User: How does this starting nanobody sit on its target, a phage tail terminator-like protein from an unclassified Roseovarius?

Target: MNTKDIRNALKSRLVSANIGPNRAHPNVEPTGGRPFFEMSFTGIDREGGTLKGNEILSETGQFTAVVVVDQGGGEDDALDYADAVAALFPEGQRITITDGEIVIRRPAEIRGGYPTDADYRVPVAVFYRAKAD

Nanobody: EVQLAESGGGLVEPGGSLRLSCAASGRVSSIIAMGWGRQAPGKQRELVATILSKGGAKYVDSVKGRFTISRDNAKNTVYLQMNSLKPEDTAVYYCNAVYLSDDGDLEQSWGQGTQVTVSS

Predicted structure:
């Protein structure tokens, strides 16, 4: 079990859902701009099983999907997308990975929305633990 | 499982309109999103419109302003209103649903497809 497999599994679950907004590469809008997701990770705690490799016994962390929509009228849509993201990662959800498993540790946190110069954003934090078989 | 049944396809002149319907059955309470994909001969299937179970809708650029997706939650049915049809819209149209299985796995269902032909 390694960090790339953990991160790809979490990203793939969101992308495979086809729930729109656009699933374009973060910060790049190939098909039509907003709405889209920006995805990021923060590893909080990691335990390794070997001295040599990328192998980890466990990782506890946060996967954040930021819903990005147009200003002025997109804010209700952003919350609908945020709710859909949260529904994909319910507490206790297991996600199988190579040589391990991810468990969603608590309900996803839909954080306060905020405007930027270009758009309106709503972060959705997903709290996970990955554990090696 | 979620089962999907499409209807409403047909032959239409350029500039005409059609309304597609898709009724969902089975585990409908676990549906997160529904939508429509299309596949022209020799091309890959593409999603053209999606709608969240709570009403948010998204379209590809080629159909924005011409197609409208809507949902009747009481009937577990989604509709695709297709206006200003062009020969380029000719394809088999497939209904799609994204849902969670009993085990919480993310699953998709596709319908059998309905042919839309825009004569040119």
């Amino acid at each position: 079990m390694n960090t790339k497999d953990i991160r790809n599994a979490l990203k793939s679950r969101l992308v495979s859902a086809n729930i729109g907004p656009n699933r374009a590469h973060p910060n790049v809008e190939p098909t039509g701009g907003r709405p889209f997701f920006e995805m990021s990770f923060t590893g909080i705690d990691r335990e390794g099983g070997t001295l040599k490799g990328n192998e980890i016994l466990s990782e506890t962390g946060q996967f954040t999907a930021v819903v990005v929509v147009d200003q002025g009228g997109g804010e209700d849509d952003a919350l609908d997308y945020a709710d859909a993201v949260a529904a994909l990662f319910p507490e206790g959800q297991r996600i199988t990975i190579t040589d391990g498993e991810i468990v969603i540790r608590r309900p996803a946190e839909i954080r306060g929305g905020y405007p930027t110069d270009a758009d309106y954003r709503v972060p959705v934090a997903v709290f996970y633990r990955a554990k090696a078989d | 499982e979620v089962q999907l049944a499409e209807s409403g396809g047909g032959l239409v002149e350029p500039g005409g309109s059609l309304r597609l319907s898709c009724a969902a059955s089975g585990r409908v309470s676990s549906i997160i999103a529904m939508g429509w994909g299309r596949q022209a001969p020799g091309k890959q299937r593409e999603l053209v419109a999606t709608i969240l179970s709570k009403g948010g809708a998204k379209y590809v650029d080629s159909v924005k302003g011409r197609f409208t997706i809507s949902r009747d939650n009481a009937k577990n049915t989604v509709y695709l209103q297709m206006n200003s049809l062009k020969p380029e819209d000719t394809a088999v149209y497939y209904c799609n649903a994204v849902y969670l299985s009993d085990d919480g796995d993310l699953e998709q269902s596709w319908g059998q497809g309905t042919q839309v032909t825009v004569s040119s």

Model: It has no reliably predicted placement. All structures and binding effects here come from computer modelling rather than measurement. Residues are numbered sequentially along each chain, not by an antibody scheme, and every replacement is in the nanobody.

User: What do Thr50Ile and Leu52Ile in CDR2 do in the first round?

Model: The pair ranks lower than the start, which remains the best design so far. Neither version has a dependable placement, so contacts cannot explain the difference.

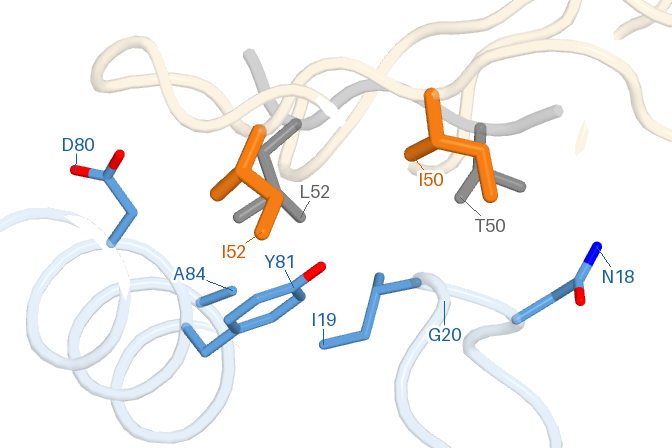
Thr50Ile and Leu52Ile, with old side chains gray, new ones orange, and target residues including Ile19, Asp80 and Tyr81 blue. Dashes in these pictures mark polar contacts in a single prediction; the discussion ignores those that don't recur across predictions.

User: What about Lys54Met with Gly56Ala, also in CDR2?

Model: Predicted affinity is higher, and both are kept. A credible pose emerges, with Met54 against the target's Asp80. Ala56 rests on the target's helical Asp77, Asp80 and Tyr81, and its backbone hydrogen-bonds to Asp80. Alanine may stiffen the loop while adding a small packing surface, though the credit could belong to either replacement.

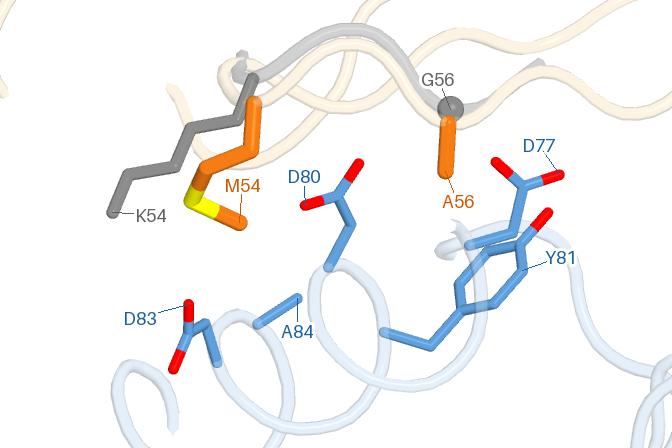
Lys54Met and Gly56Ala beside target Asp77, Asp80 and Tyr81.

User: How does Leu100Tyr in CDR3 fare?

Model: It is expected to hurt. Leucine only grazes target Arg13 and Ala87, yet with tyrosine the placement becomes uncertain. The larger, rigid ring may fit poorly there.

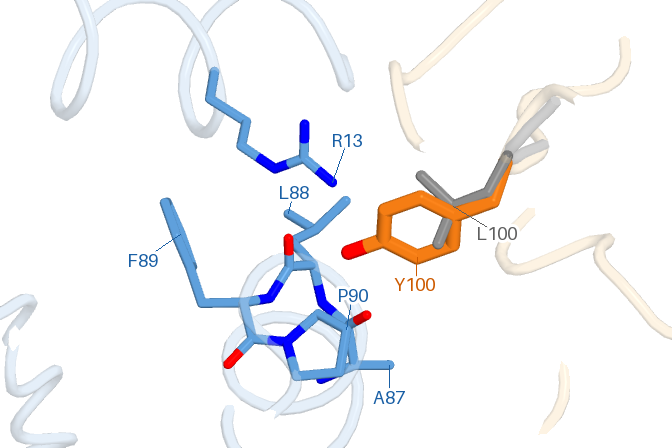
Leu100Tyr laid onto the earlier design's pose, near target Arg13, Ala87 and Pro90.

User: And Gly55Ala in CDR2?

Model: It ranks lower than the best design so far. Glycine lightly touches target Asp80, while the alanine variant has no clear pose. Perhaps this loop needs backbone angles that glycine adopts more easily.

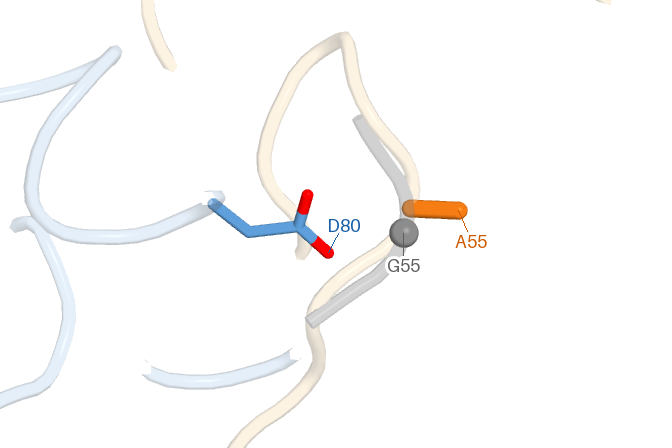
Gly55Ala next to target Asp80.

User: What happens with Leu100Gly?

Model: Predicted affinity is far lower. Leucine's light contact with target Arg13 and Ala87 gives way to an uncertain placement. Since tyrosine also fares poorly, leucine's size and shape may support CDR3, and it stays.

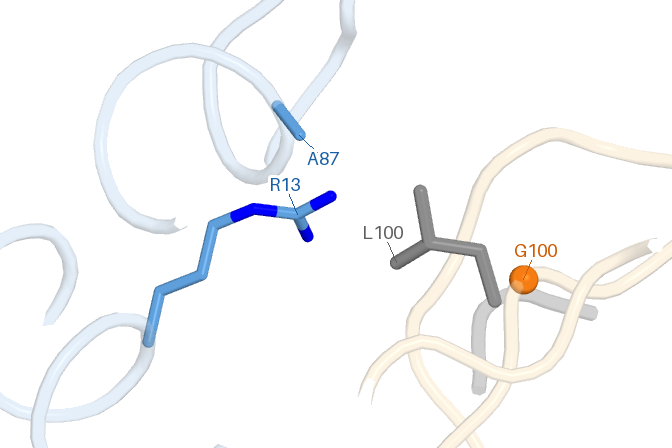
Leu100Gly with target Arg13 and Ala87.

User: What does Val98Lys in CDR3 do?

Model: It is computed to be favorable and is carried forward. Lysine lies against target Ala17, as valine does, but contacts appear elsewhere. Binder Ile32 meets target Ala87, while binder Ser53 and the Met54 backbone hydrogen-bond to target Asp80. Lysine's hydrocarbon stem may preserve the local packing while the nanobody settles more closely.

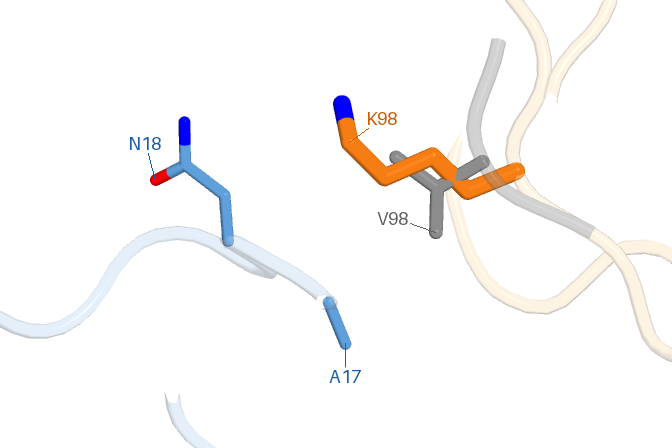
Val98Lys near target Ala17 and Asn18.

User: How about Leu100Met with Leu106Gln, both in CDR3?

Model: Together they are predicted to be very damaging. In the best design so far, Leu100 rests on target Pro90 and Leu106 on target Ala17, whereas the variant cannot be placed reliably. Branched hydrocarbons plausibly suit these nonpolar spots better than flexible methionine or polar glutamine, but the two effects cannot be separated.

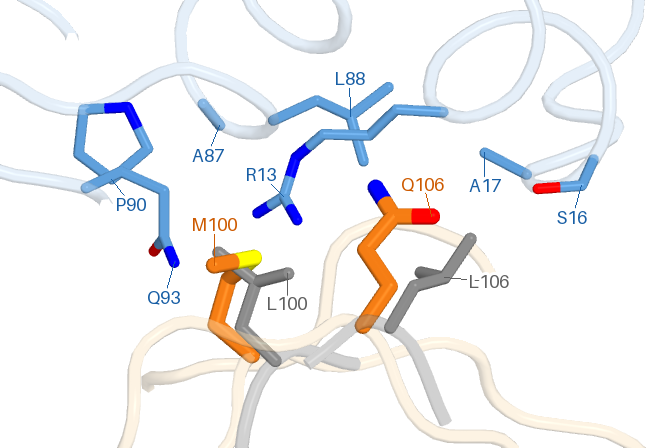
Leu100Met and Leu106Gln laid onto the earlier design's pose, with target Ser16, Ala17 and Pro90.

User: And Ala33Val in CDR1?

Model: It ranks higher and joins the best design so far. Alanine brushes target Ile19, and valine just reaches target Ala17. Meanwhile, binder Lys98 gains hydrogen bonds to the backbone of target Ser16 and Ala17. The benefit may be indirect, with a little extra bulk helping to position the lysine.

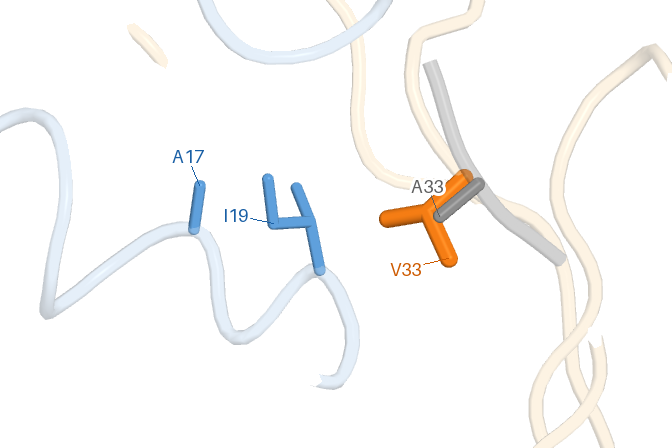
Ala33Val with target Ala17 and Ile19.

User: What comes of Ala56Tyr in CDR2?

Model: It is expected to hurt badly. Alanine fits against target Asp77, Asp80 and Tyr81, with a backbone hydrogen bond to Asp80, but tyrosine leaves no trustworthy pose. A backbone so close to the helix probably leaves little room for a ring.

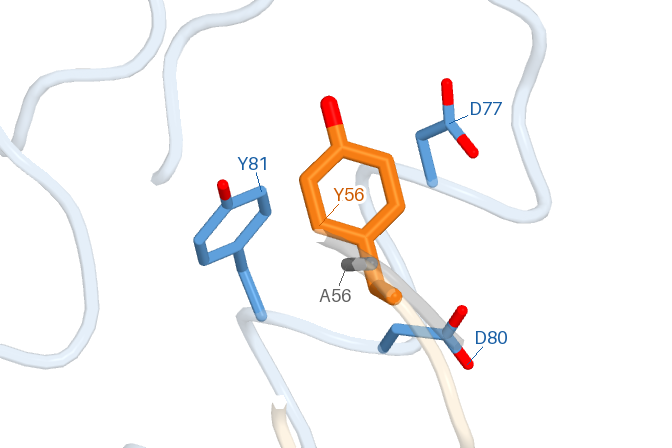
Ala56Tyr beside target Asp77, Asp80 and Tyr81.

User: What about Ile32Arg in CDR1 with Gly104Val in CDR3?

Model: This variant ranks far lower. Ile32 covers target Ala87 and Leu88, and the Gly104 backbone hydrogen-bonds to target Arg13 and Gln93. With both replaced, the pose is unresolved. A charge on a nonpolar patch, a branched residue restricting the loop, or both could be responsible.

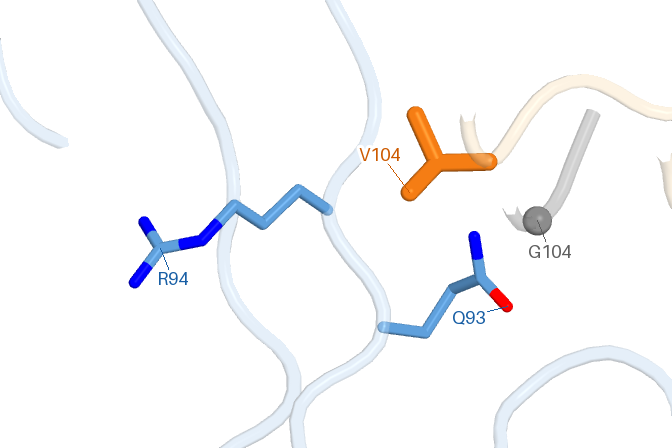
Gly104Val near target Gln93 and Arg94.

User: How does a round with Val33Phe in CDR1 and Asp103Ser in CDR3 go?

Model: The pair is computed to be unfavorable. Phenylalanine makes more contact than valine, spreading over target Ala17, Asn18 and Ile19, while serine, like aspartate, skims target Gln93. However, binder Lys58 loses hydrogen bonds to the target's Gly20 backbone and Asn22, and binder Lys98 loses its bond to the target's Ala17 backbone. The ring may gain its packing by displacing these polar contacts, though serine's part is not isolated.

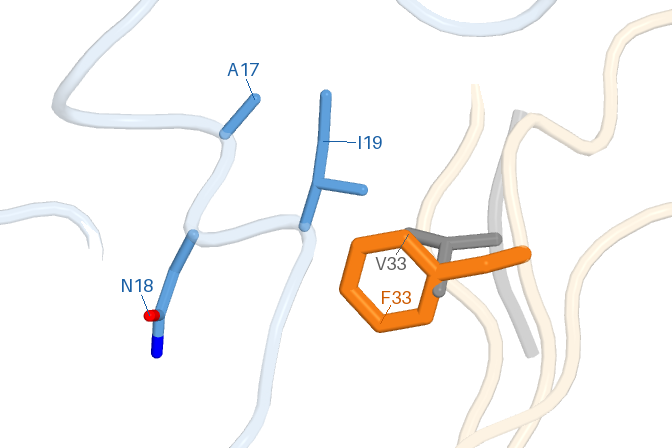
Val33Phe with target Ala17, Asn18 and Ile19.

User: And Gly55Ile in CDR2 with Leu106Ile in CDR3?

Model: Predicted affinity is much lower. Beforehand, the Gly55 backbone hydrogen-bonds to target Asp80 and Leu106 sits on target Ala17. Afterward, no placement is convincing. The earlier Gly55Ala result makes the loss of glycine a suspect, although altered branching at 106 could contribute.

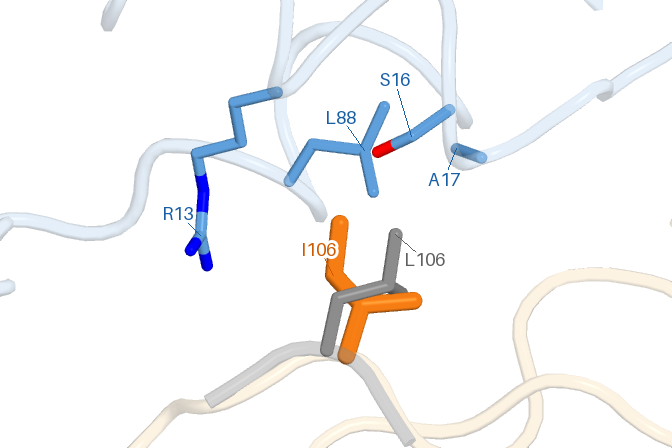
Leu106Ile among target Arg13, Ser16, Ala17 and Leu88.

User: What do Ile32Leu and Gly104Ser do together?

Model: They are computed to be strongly unfavorable. Leucine keeps contact with target Leu88 but loses Ala87, and serine keeps the backbone bond to target Arg13 but loses Gln93. Binder Ser53, Lys98 and Leu100 also lose contacts with the target's Asp80, Ala17 backbone and Pro90, respectively. Even these modest changes of shape seem to shift the wider interface.

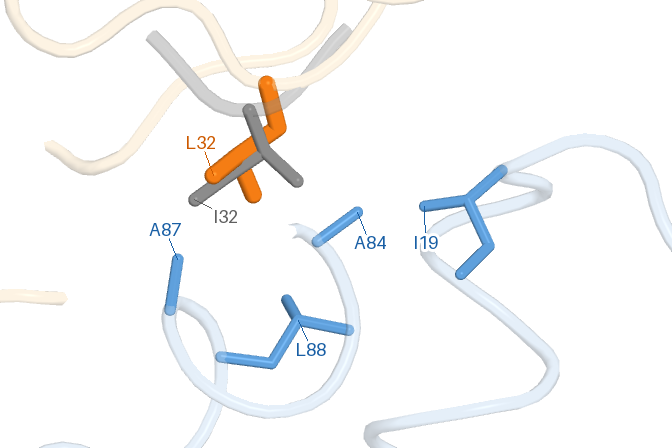
Ile32Leu with target Ile19, Ala84, Ala87 and Leu88.

User: How about Ser53Arg in CDR2 with Asp103Val in CDR3?

Model: The pair is predicted to be advantageous, and both are kept. Serine's hydrogen bond to target Asp80 becomes only a glancing contact from arginine, so there is no sign of a salt bridge. Position 103 goes from brushing Gln93, on a target strand, to bonding with it through the binder's backbone. Valine may favor a suitable loop shape, and a more positive binder may suit the acidic helix, but neither effect is isolated.

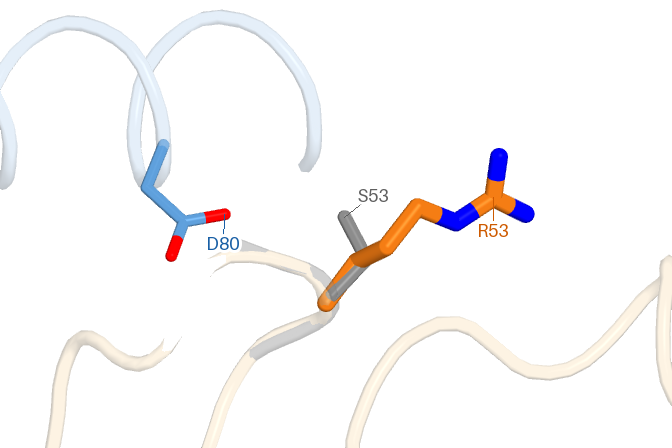
Ser53Arg next to target Asp80.

User: What about Ala56Arg in CDR2 with Lys98Leu in CDR3?

Model: They are predicted to be severely damaging. Ala56 nestles against target Asp77, Asp80 and Tyr81, while Lys98 touches target Ala17 and bonds to the target's Ser16 backbone. The variant has no dependable pose. Arginine may be too large despite the nearby acids, and leucine's side chain cannot hydrogen-bond, so either could contribute.

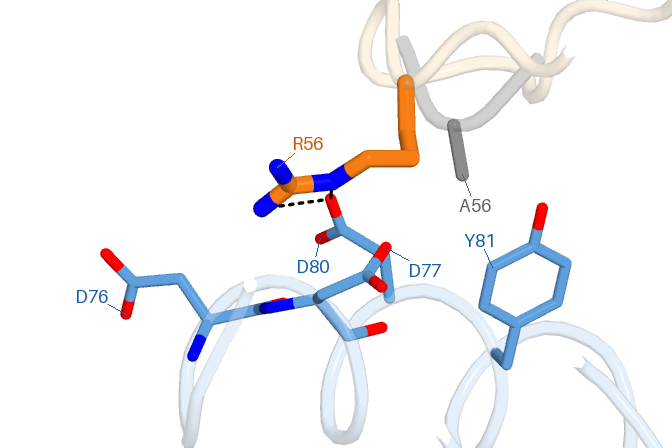
Ala56Arg beside target Asp76, Asp77, Asp80 and Tyr81.

User: What does Ala57Ser in CDR2 do?

Model: It is predicted to be tolerated, ranking about the same as the best design so far, and alanine stays. Both residues make only marginal contact with target Tyr81, so the added hydroxyl appears to offer little.

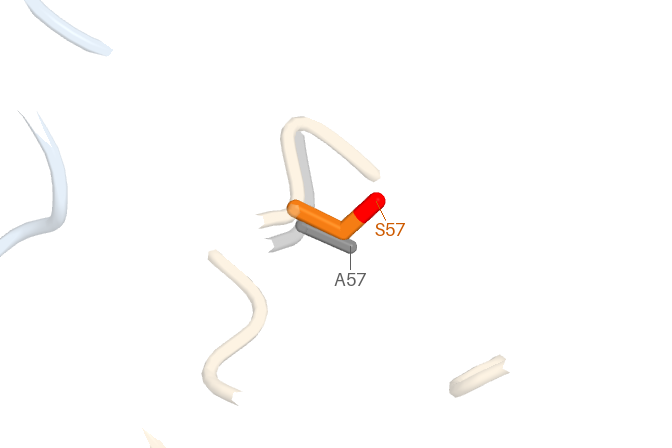
Ala57Ser, with no target residue close enough to be drawn.

User: Which design is best overall?

Model: The one carrying Ala33Val, Ser53Arg, Lys54Met, Gly56Ala, Val98Lys and Asp103Val. It ranks far higher than the start, with moderate confidence in its predicted interface.

Its sequence: EVQLAESGGGLVEPGGSLRLSCAASGRVSSIIVMGWGRQAPGKQRELVATILRMGAAKYVDSVKGRFTISRDNAKNTVYLQMNSLKPEDTAVYYCNAKYLSDVGDLEQSWGQGTQVTVSS

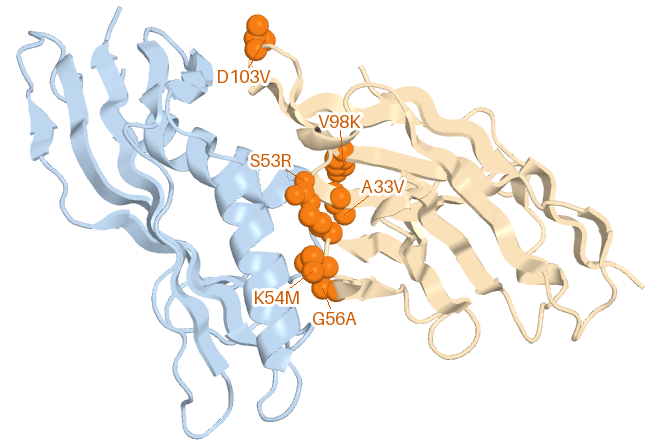
The final complex, with the target pale blue, the binder pale orange, and side chains that differ from the start as orange spheres.

User: What does this target want from a binder?

Model: The predictions favor a CDR2 lying close to the helix around target Asp80, bonded through the backbones of binder Met54, Gly55 and Ala56. They favor aliphatic side chains on the nonpolar surface: binder Ile32 on target Ala84, Ala87 and Leu88, Val33 and Leu52 on target Ile19, Leu100 on target Pro90, and Leu106 on target Ser16 and Ala17. Binder Lys58 supplies hydrogen bonds to target Gly20 and Asn22, Lys98 to target Ser16, and the backbone at Val103 and Gly104 to target Gln93, with Gly104 also reaching target Arg13.

They disfavor replacing binder Gly55 or Leu100, or putting a large residue at 56. Paired replacements also suggest avoiding a ring at 33 and keeping Ile32, Lys98, Gly104 and Leu106.